The starting design is a 66-residue helical minibinder against a SymE family type I addiction module toxin from Bacillota. All structures and binding effects described here are computed, not measured in a laboratory.

Target sequence: MFTRKEHRFFNDPYFKIVREEQQYIEVQSVNTGHCWNVFKNQFEPTCKVKLYHKHKSTDQYYHEHRQCRTVAEAIKEIKEHDEYVLQEAERKKNREANASEQETRHLKVYETSGYKYKPTPMIMLKGEWLRSWGFDAGAEVDVVCEGDGRLVIKAVNE

Starting design: SEEEKRKIIAEFFKSMFDIFDKEGDKELVLKEIRQMLKLFEHNSEEFITALKDLLDFFKMVEPAKN

Backbone model:
């Protein structure tokens, strides 16, 4: 059975109580939506508290996260994991934003004068970003002229 | 005695977690808990509730694969 002090940890706005029983309590972290199951053996008070985890309320099963000495330690563990989850979500968002910015390149059309005294338009595509998009040195390409100032460049693989 | 019954139940809980953690046999654990519930069906509500809580808990969890 959880003590009155232990119940206060779960009655914090940080959590939504899903189910509360004598030897276990299910909570959802409001900030991440992750779900936790905290089991405490009431017949052996020196036993470690068992902390189980699932990523979302719709997942069918919990999996072991760790064993803790106290409920307070389990709460600390939950909050540290939630912080990690939020930090990783922010890092992923930043990586995706950076990748999106590199999808557009601003180039100018230049004129060359090397062929029969007539200036000819040229577009230069140069840089390591070509390899990131699958255009390695020596690759053959098709340039498809679609009109309306649109060119599509495709790597040709046979 | 009641104290000995409490000790038996505590050791049973440890055994169920040991089986689950070491062998991953969820169905065996559920079977053992149901058998213990039958053995304790005429005991105090404390023991019956505790065994039901354990059963419900193990229904909600999946063992580590490795």
């Amino acid at each position: 059975m959880f003590t009155r002090k232990e119940h206060r940890f779960f009655n914090d706005p940080y959590f939504k109580i899903v189910r509360e029983e004598q030897q276990y309590i299910e909570v959802q972290s409001v900030n991440t939506g992750h779900c936790w199951n905290v089991f405490k053996n009431q017949f052996e008070p020196t036993c470690k508290v068992k902390l189980y985890h699932k990523h979302k309320s719709t997942d069918q099963y919990y999996h072991e996260h760790r064993q803790c000495r106290t409920v307070a330690e389990a709460i600390k563990e939950i909050k540290e994991h939630d912080e990690y989850v939020l930090q990783e979500a922010e890092r992923k968002k930043n990586r995706e934003a950076n990748a999106s910015e590199q999808e557009t390149r601003h180039l100018k059309v230049y004129e060359t004068s090397g062929y029969k005294y007539k200036p000819t338009p040229m577009i230069m595509l140069k840089g390591e970003w070509l390899r990131s998009w699958g255009f390695d040195a020596g690759a053959e390409v098709d340039v498809v002229c679609e009109g309306d100032g649109r060119l599509v460049i495709k790597a040709v693989n046979e | 005695s009641e104290e000995e019954k409490r000790k038996i139940i505590a050791e049973f809980f440890k055994s169920m977690f040991d089986i689950f953690d070491k062998e991953g046999d969820k169905e065996l654990v559920l079977k053992e808990i149901r058998q213990m519930l039958k053995l304790f069906e005429h005991n105090s509500e404390e023991f019956i509730t505790a065994l039901k809580d354990l059963l419900d808990f193990f229904k909600m969890v999946e063992p580590a694969k490795n």

The binder lays helices 1 and 3 against the target's strands and neighbouring loops. Binder R6, I9, A10, E46, F47 and A50 surround target F43, while binder F13, F17, L54 and F57 gather around target F39. Binder D53 hydrogen-bonds to the backbone of target Q22 and Q23. Further along, binder M60 and E62 pair backbone to backbone with target Y62.

Each step alters the template, the best design so far, which at first is the starting design.

## Step 1: A10L and F57G

What happens when A10L enlarges a helix 1 side chain and F57G removes a ring from helix 3?

Result: The variant is expected to be a much weaker binder. L10 touches target F43 as alanine does, but G57 gives up the ring's packing against target N37, F39 and Y52. Uncovering that aromatic patch is the likely cost, despite new salt bridges elsewhere.

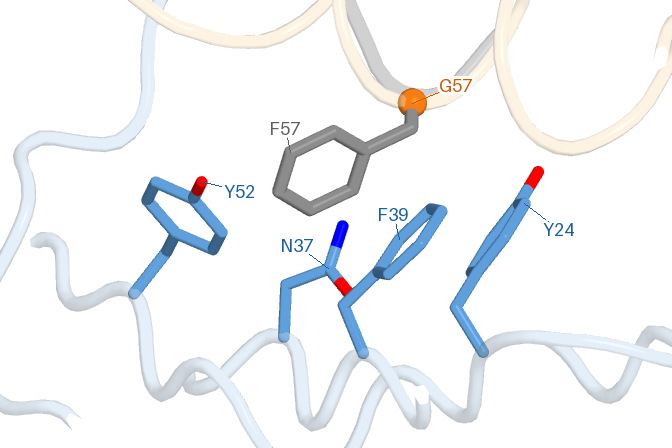
F57G is shown with the old side chain in gray, the new residue in orange and target Y24, N37, F39 and Y52 in blue. Each close-up shows one of several predicted models, with close polar atoms joined by dashes; the text follows the consensus of the predictions, so the two can differ.

## Step 2: M60Y and E62A

How do M60Y, at the end of helix 3, and E62A, in the following loop, affect binding?

Result: A much weaker binder is predicted. Both positions keep their backbone bonds to target Y62, but Y60 loses methionine's packing against target Y24, E26 and Y62. Since A62 retains its contacts, the likelier problem is a rigid ring replacing a flexible chain.

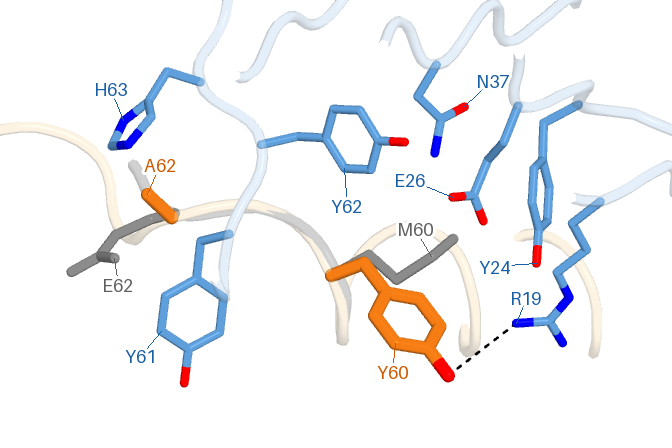
M60Y and E62A are shown with target Y24, E26, Y61, Y62 and H63.

## Step 3: A10G and T49N

What follows from A10G in helix 1 and T49N in helix 3?

Result: This design is expected to be a stronger binder and becomes the template. G10 trades contact with target F43 for a backbone hydrogen bond to target N41, perhaps because glycine allows a closer approach. N49 largely loses threonine's contact with target Q22, but binder E46 gains a backbone hydrogen bond there, and binder D21 forms a salt bridge with target K50.

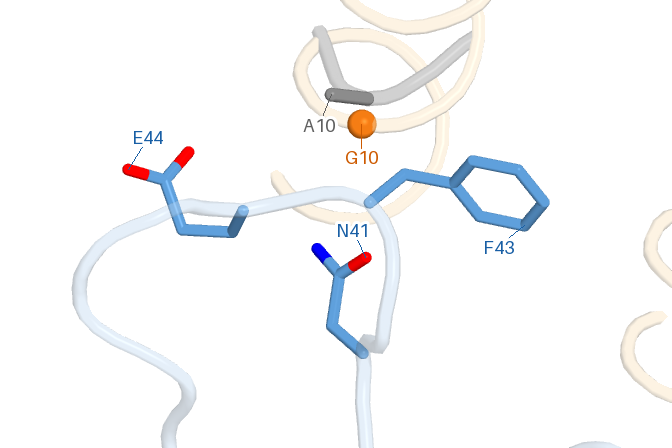
A10G is shown beside target N41, F43 and E44.

## Step 4: D53E, L54A and F57L

How does helix 3 respond to D53E, L54A and F57L?

Result: The prediction is a weaker binder. E53 keeps aspartate's hydrogen bonds, but A54 no longer reaches target F39, and L57 loses target N37. Binder F13 also leaves target F39, suggesting that the smaller side chains loosen the hydrophobic cluster around that ring.

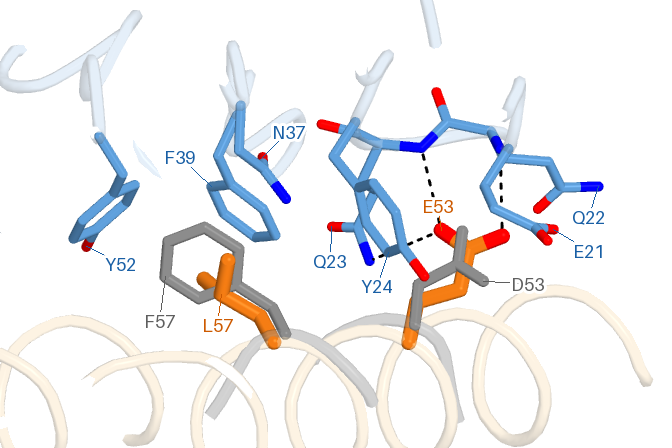
D53E and F57L appear with target Q22, Q23, N37, F39 and Y52.

## Step 5: K26M, L54F and V61W

What do K26M in helix 2, L54F in helix 3 and V61W in the loop do together?

Result: They are expected to make a much weaker binder. In the template, K26 grazes target Y61, L54 rests on target F39 and V61 on target Y52. The larger rings may crowd those sites, but the variant cannot be placed reliably, so its contacts are unknown.

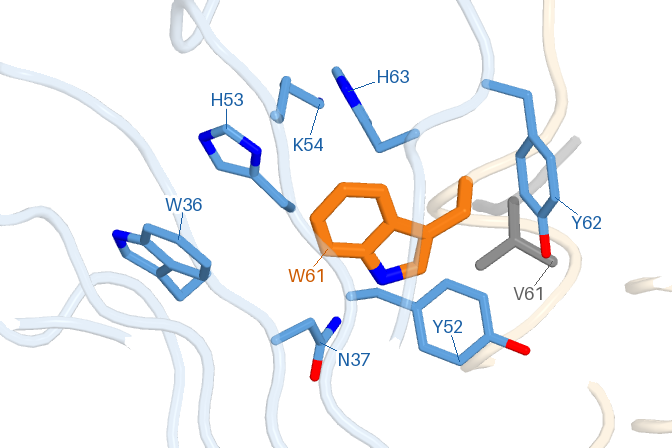
V61W is shown with target W36, N37, Y52 and Y62.

## Step 6: K14H and D53M

What is the effect of replacing two charges through K14H in helix 1 and D53M in helix 3?

Result: A much weaker binder is expected. H14 loses the salt bridge to target E44. M53 removes a repulsion with target E21, but also the hydrogen bonds to the backbone of target Q22 and Q23. The lost polar links probably outweigh that relief.

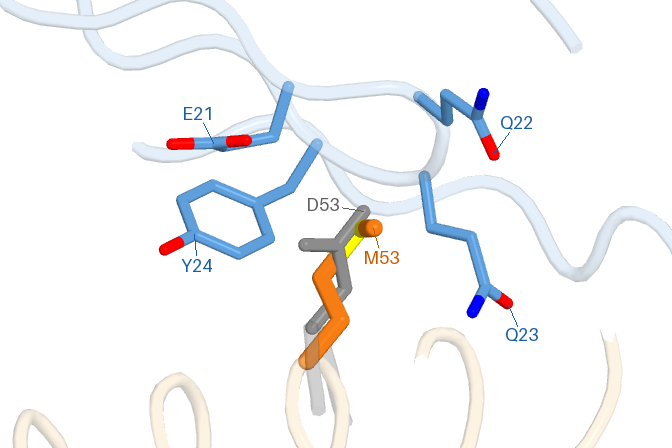
D53M appears beside target E21, Q22, Q23 and Y24.

## Step 7: F17Y, L54E and V61A

How do three hydrophobic positions respond to F17Y, L54E and V61A?

Result: The variant is predicted to be a much weaker binder. Y17 stays against target K50 but leaves target F39, while A61 still touches target Y52. E54 puts a carboxylate against target F39 and F43, and burying a charge where leucine sat is plausibly costly.

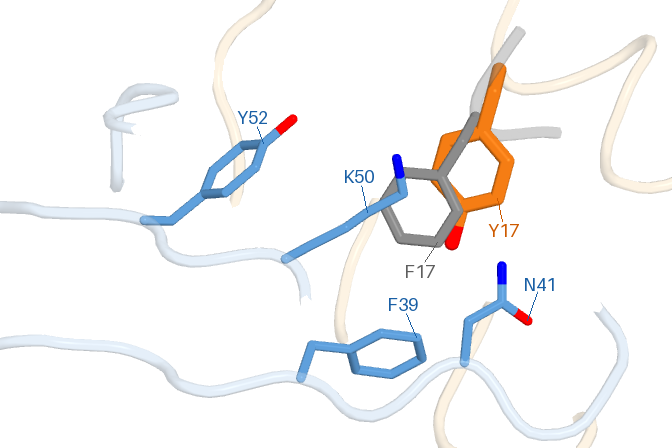
F17Y is shown with target F39, N41, K50 and Y52.

## Step 8: D21L and K26L

What changes with D21L in helix 1 and K26L in helix 2?

Result: This pair is expected to give a weaker binder. L21 avoids aspartate's repulsion with target E64 but forfeits the salt bridge to target K50. L26 loses lysine's marginal contact with target Y61. The charged surface facing position 21 may offer leucine little in return.

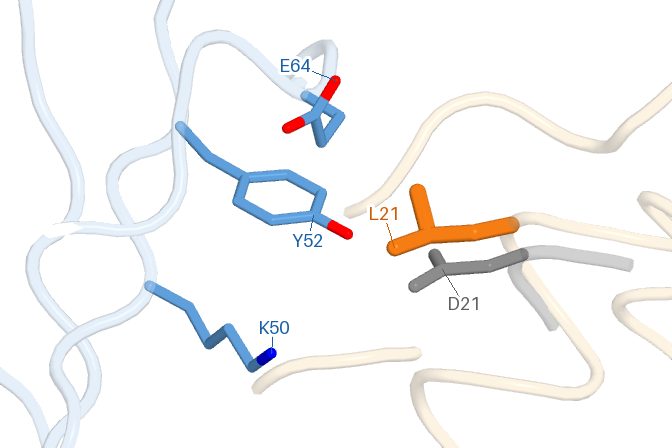
D21L appears with target K50, Y52 and E64.

## Step 9: I9V and A50G

What comes of trimming helices 1 and 3 with I9V and A50G?

Result: A stronger binder is predicted, and both substitutions join the template. V9 still touches target F43. G50 exchanges alanine's packing against target Q23 and F43 for a backbone hydrogen bond to Q23, and binder F57 gains target Y24. A closer fit may explain the gain, which comes even though binder D21 loses its salt bridge.

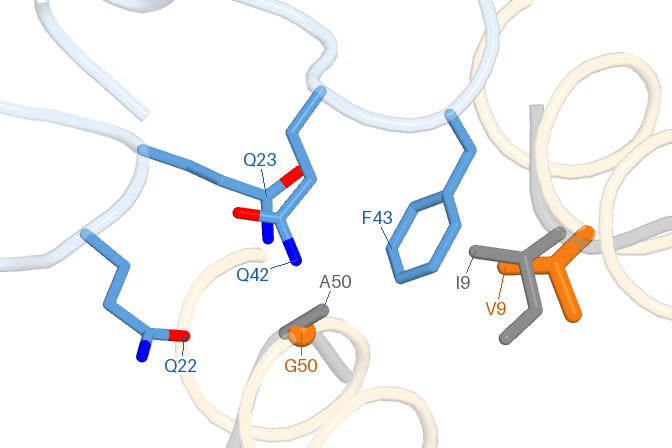
A50G and I9V are shown with target Q22, Q23, Q42 and F43.

## Step 10: F13K and V61I

How does the design fare with F13K in helix 1 and V61I in the loop?

Result: It is expected to be a weaker binder. K13 hydrogen-bonds to target Q23 and keeps target F43, but loses the ring's contacts with target F39 and N41. I61 holds target Y52 but loses target Y62. Either loss of packing could be responsible.

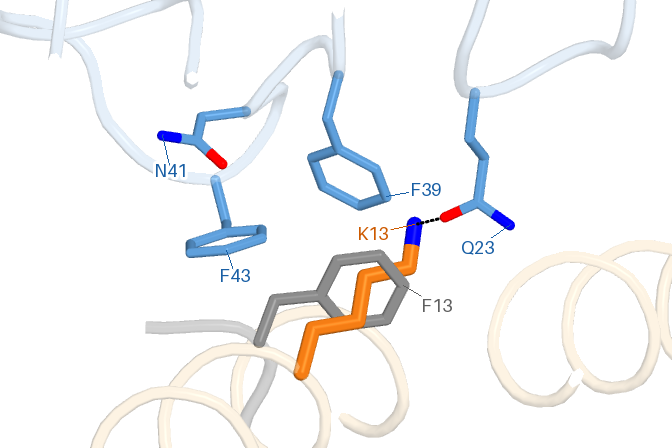
F13K is shown among target Q23, F39, N41 and F43.

## Step 11: F13I and S44P

What happens when F13I is paired with S44P, in the loop before helix 3?

Result: The prediction is a much weaker binder. Template F13 touches target Q23, F39, N41 and F43, while S44 has no lasting contact. No dependable bound arrangement emerges for the variant, so contacts cannot explain the result. Proline might disturb the loop that positions helix 3.

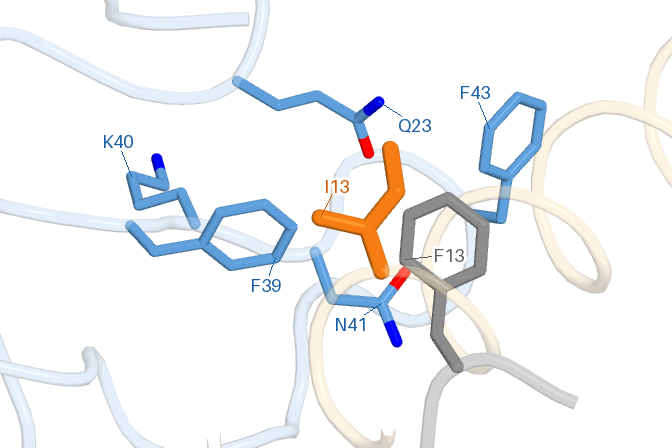
F13I, overlaid on the template's pose, is shown with target Q23, F39, N41 and F43.

## Step 12: D53S, E62R and N66Q

What do D53S in helix 3 and E62R and N66Q in the tail bring?

Result: Together they are expected to yield a much weaker binder. S53 replaces aspartate's bonds to target Q22 and Q23 with a backbone hydrogen bond to target Y24. R62 loses target H63, and position 66 stays off the interface. The whole binder shifts, shedding helix 1 contacts, so the cause is hard to assign.

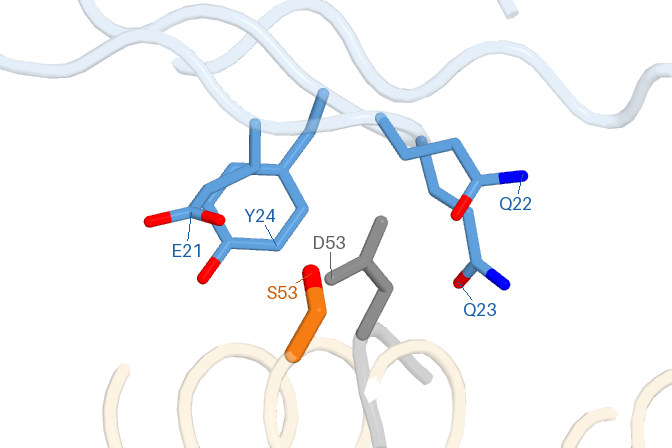
D53S appears beside target E21, Q22, Q23 and Y24.

## Step 13: F13Y and K14R

How does helix 1 take the conservative substitutions F13Y and K14R?

Result: A weaker binder is expected. Y13 keeps phenylalanine's packing and adds a hydrogen bond to target Q23, while R14 exchanges contact with target C47 for a salt bridge to target E44. These contacts look favorable and do not explain the decline.

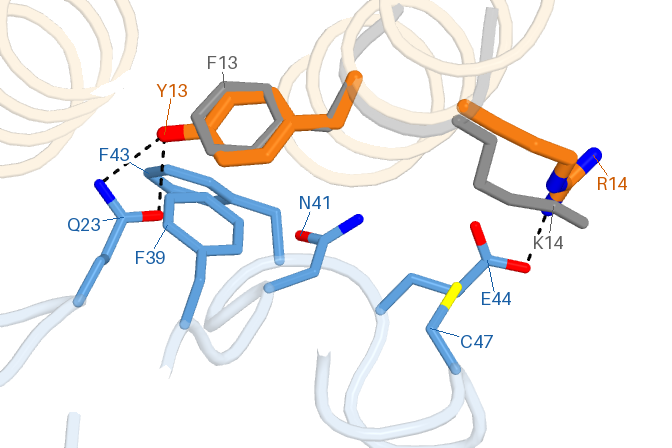
F13Y and K14R are shown with target Q23, F39, F43, E44 and C47.

## Step 14: F57Y and E62D

What follows when F57Y adds a hydroxyl in helix 3 and E62D shortens a loop side chain?

Result: The variant is predicted to be a much weaker binder. Y57 keeps target N37, F39 and Y52 but loses target Y24. D62 retains its contacts and adds a hydrogen bond to target H63. Burying the hydroxyl may be costly, though the contacts hardly account for so large a drop.

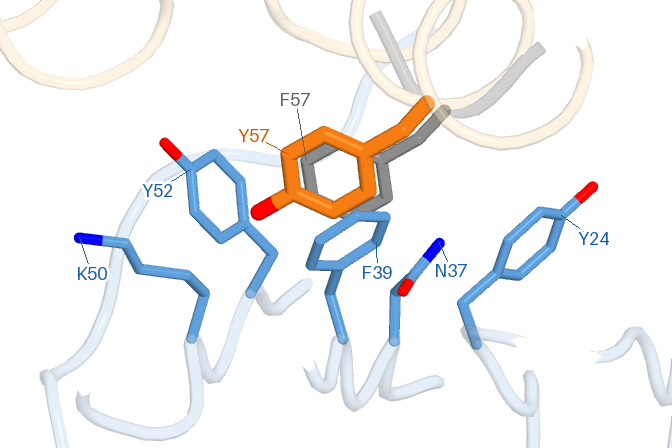
F57Y appears among target Y24, N37, F39 and Y52.

## Step 15: F13I, K14R and D53S

What happens when F13I and K14R in helix 1 are combined with D53S in helix 3?

Result: This design is expected to be a stronger binder, and all three substitutions enter the template. I13 loses target Q23 but keeps target F39, N41 and F43. R14 holds target C47 and adds a salt bridge to target E44. S53 gives up aspartate's bonds to the target backbone, yet hydrogen-bonds to target Q23 and removes the repulsion with target E21. Each substitution appears earlier in a variant predicted to be weaker, so its value seems to depend on its partners.

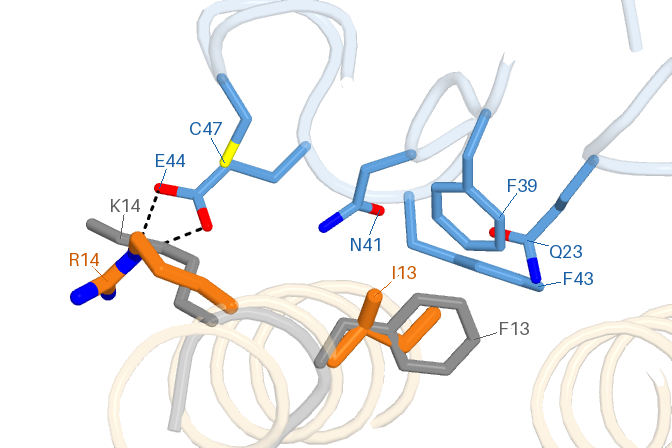
F13I and K14R are shown with target F39, N41, F43, E44 and C47.

## Step 16: F47Y, F57S and V61I

How do F47Y and F57S in helix 3 work with V61I in the loop?

Result: A weaker binder is predicted. Y47 still meets target F43, but S57 keeps only target F39, losing target Y24, N37 and Y52. I61 again loses target Y62. As in step 1, the missing ring at position 57 is a likely cause.

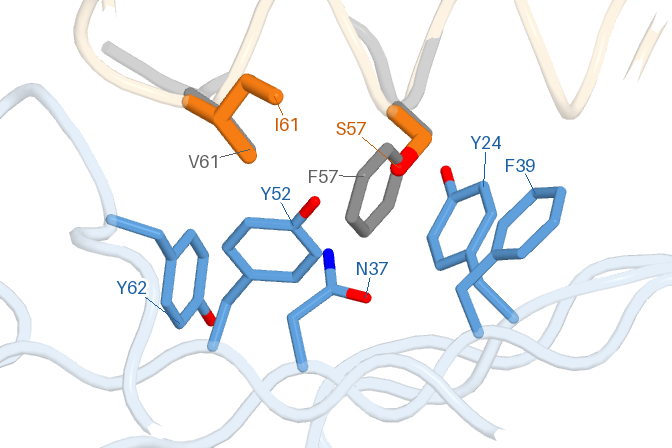
F57S and V61I appear with target Y24, N37, F39, Y52 and Y62.

## Step 17: E46K and E62R

What is the effect of reversing two charges, with E46K in helix 3 and E62R in the loop?

Result: The variant is expected to be a much weaker binder. K46 loses both the backbone hydrogen bond to target Q22 and the contact with target F43, and binder V9, G10 and I13 also lose contacts. R62 leaves target Y61 but keeps target Y62 and H63. The damage seems concentrated around position 46.

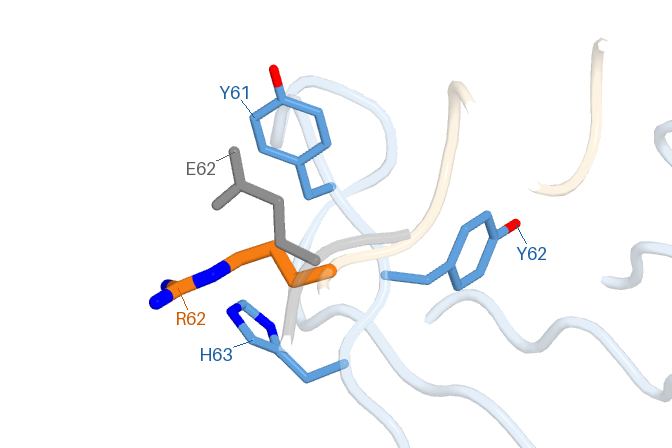
E62R is shown beside target Y61, Y62 and H63.

## Step 18: K26R and E62K

What comes of K26R in helix 2 and E62K in the loop?

Result: The variant is expected to be about as strong a binder as the template, which stays in place. R26 settles against target Y61, which lysine only grazes. K62 preserves glutamate's packing against target Y61 and H63 and its backbone bond to target Y62, suggesting that these matter more than its charge.

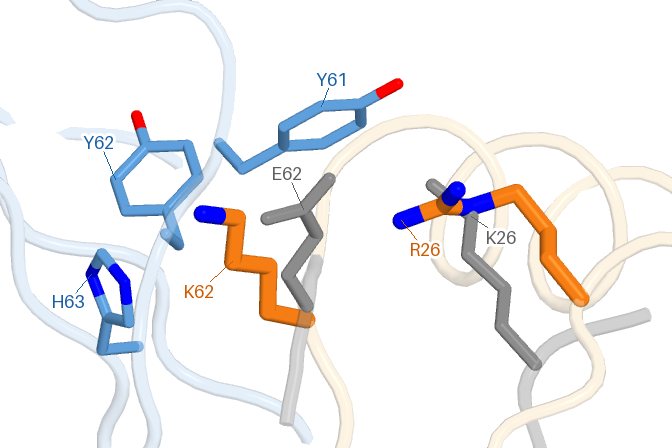
E62K and K26R are shown with target Y61, Y62 and H63.

## The final design and what the target wants

The best design comes from step 15 and carries I9V, A10G, F13I, K14R, T49N, A50G and D53S. It is expected to be a much stronger binder than the starting design, and its interface is modelled with confidence.

Final design: SEEEKRKIVGEFIRSMFDIFDKEGDKELVLKEIRQMLKLFEHNSEEFINGLKSLLDFFKMVEPAKN

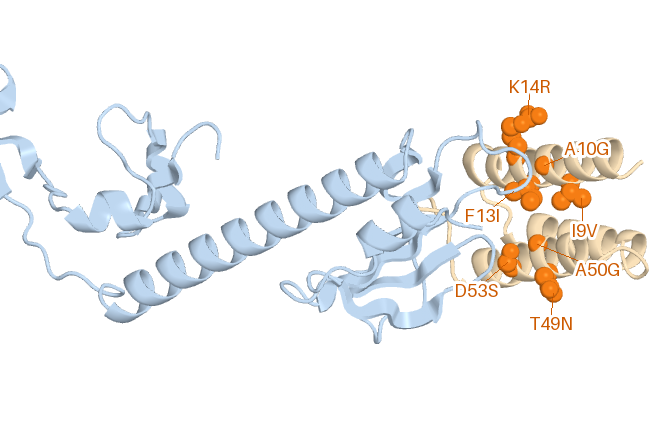
The final complex shows the target in pale blue and the binder in pale orange, with side chains that differ from the start as orange spheres.

The predictions favor hydrophobic cover for two target rings: binder I13, F17, L54 and F57 around target F39, and binder V9, I13 and F47, flanked by R6 and E46, around target F43. Phenylalanine looks especially suited to position 57, where it also spans target Y24, N37 and Y52.

They also favor glycine at binder positions 10 and 50, where backbone hydrogen bonds reach target N41 and Q23, a positive side chain at 14 facing target E44, and a small hydrogen-bonding one at 53. Flexible M60 and compact V61 suit the binder stretch that pairs with target Y62, while position 62 can carry glutamate or lysine.

The predictions disfavor charges in the hydrophobic cluster, replacing binder L54 or F57, bulky rings at 60 or 61, and lysine at 46. Because every step changes several residues, each of these preferences is an inference from combinations.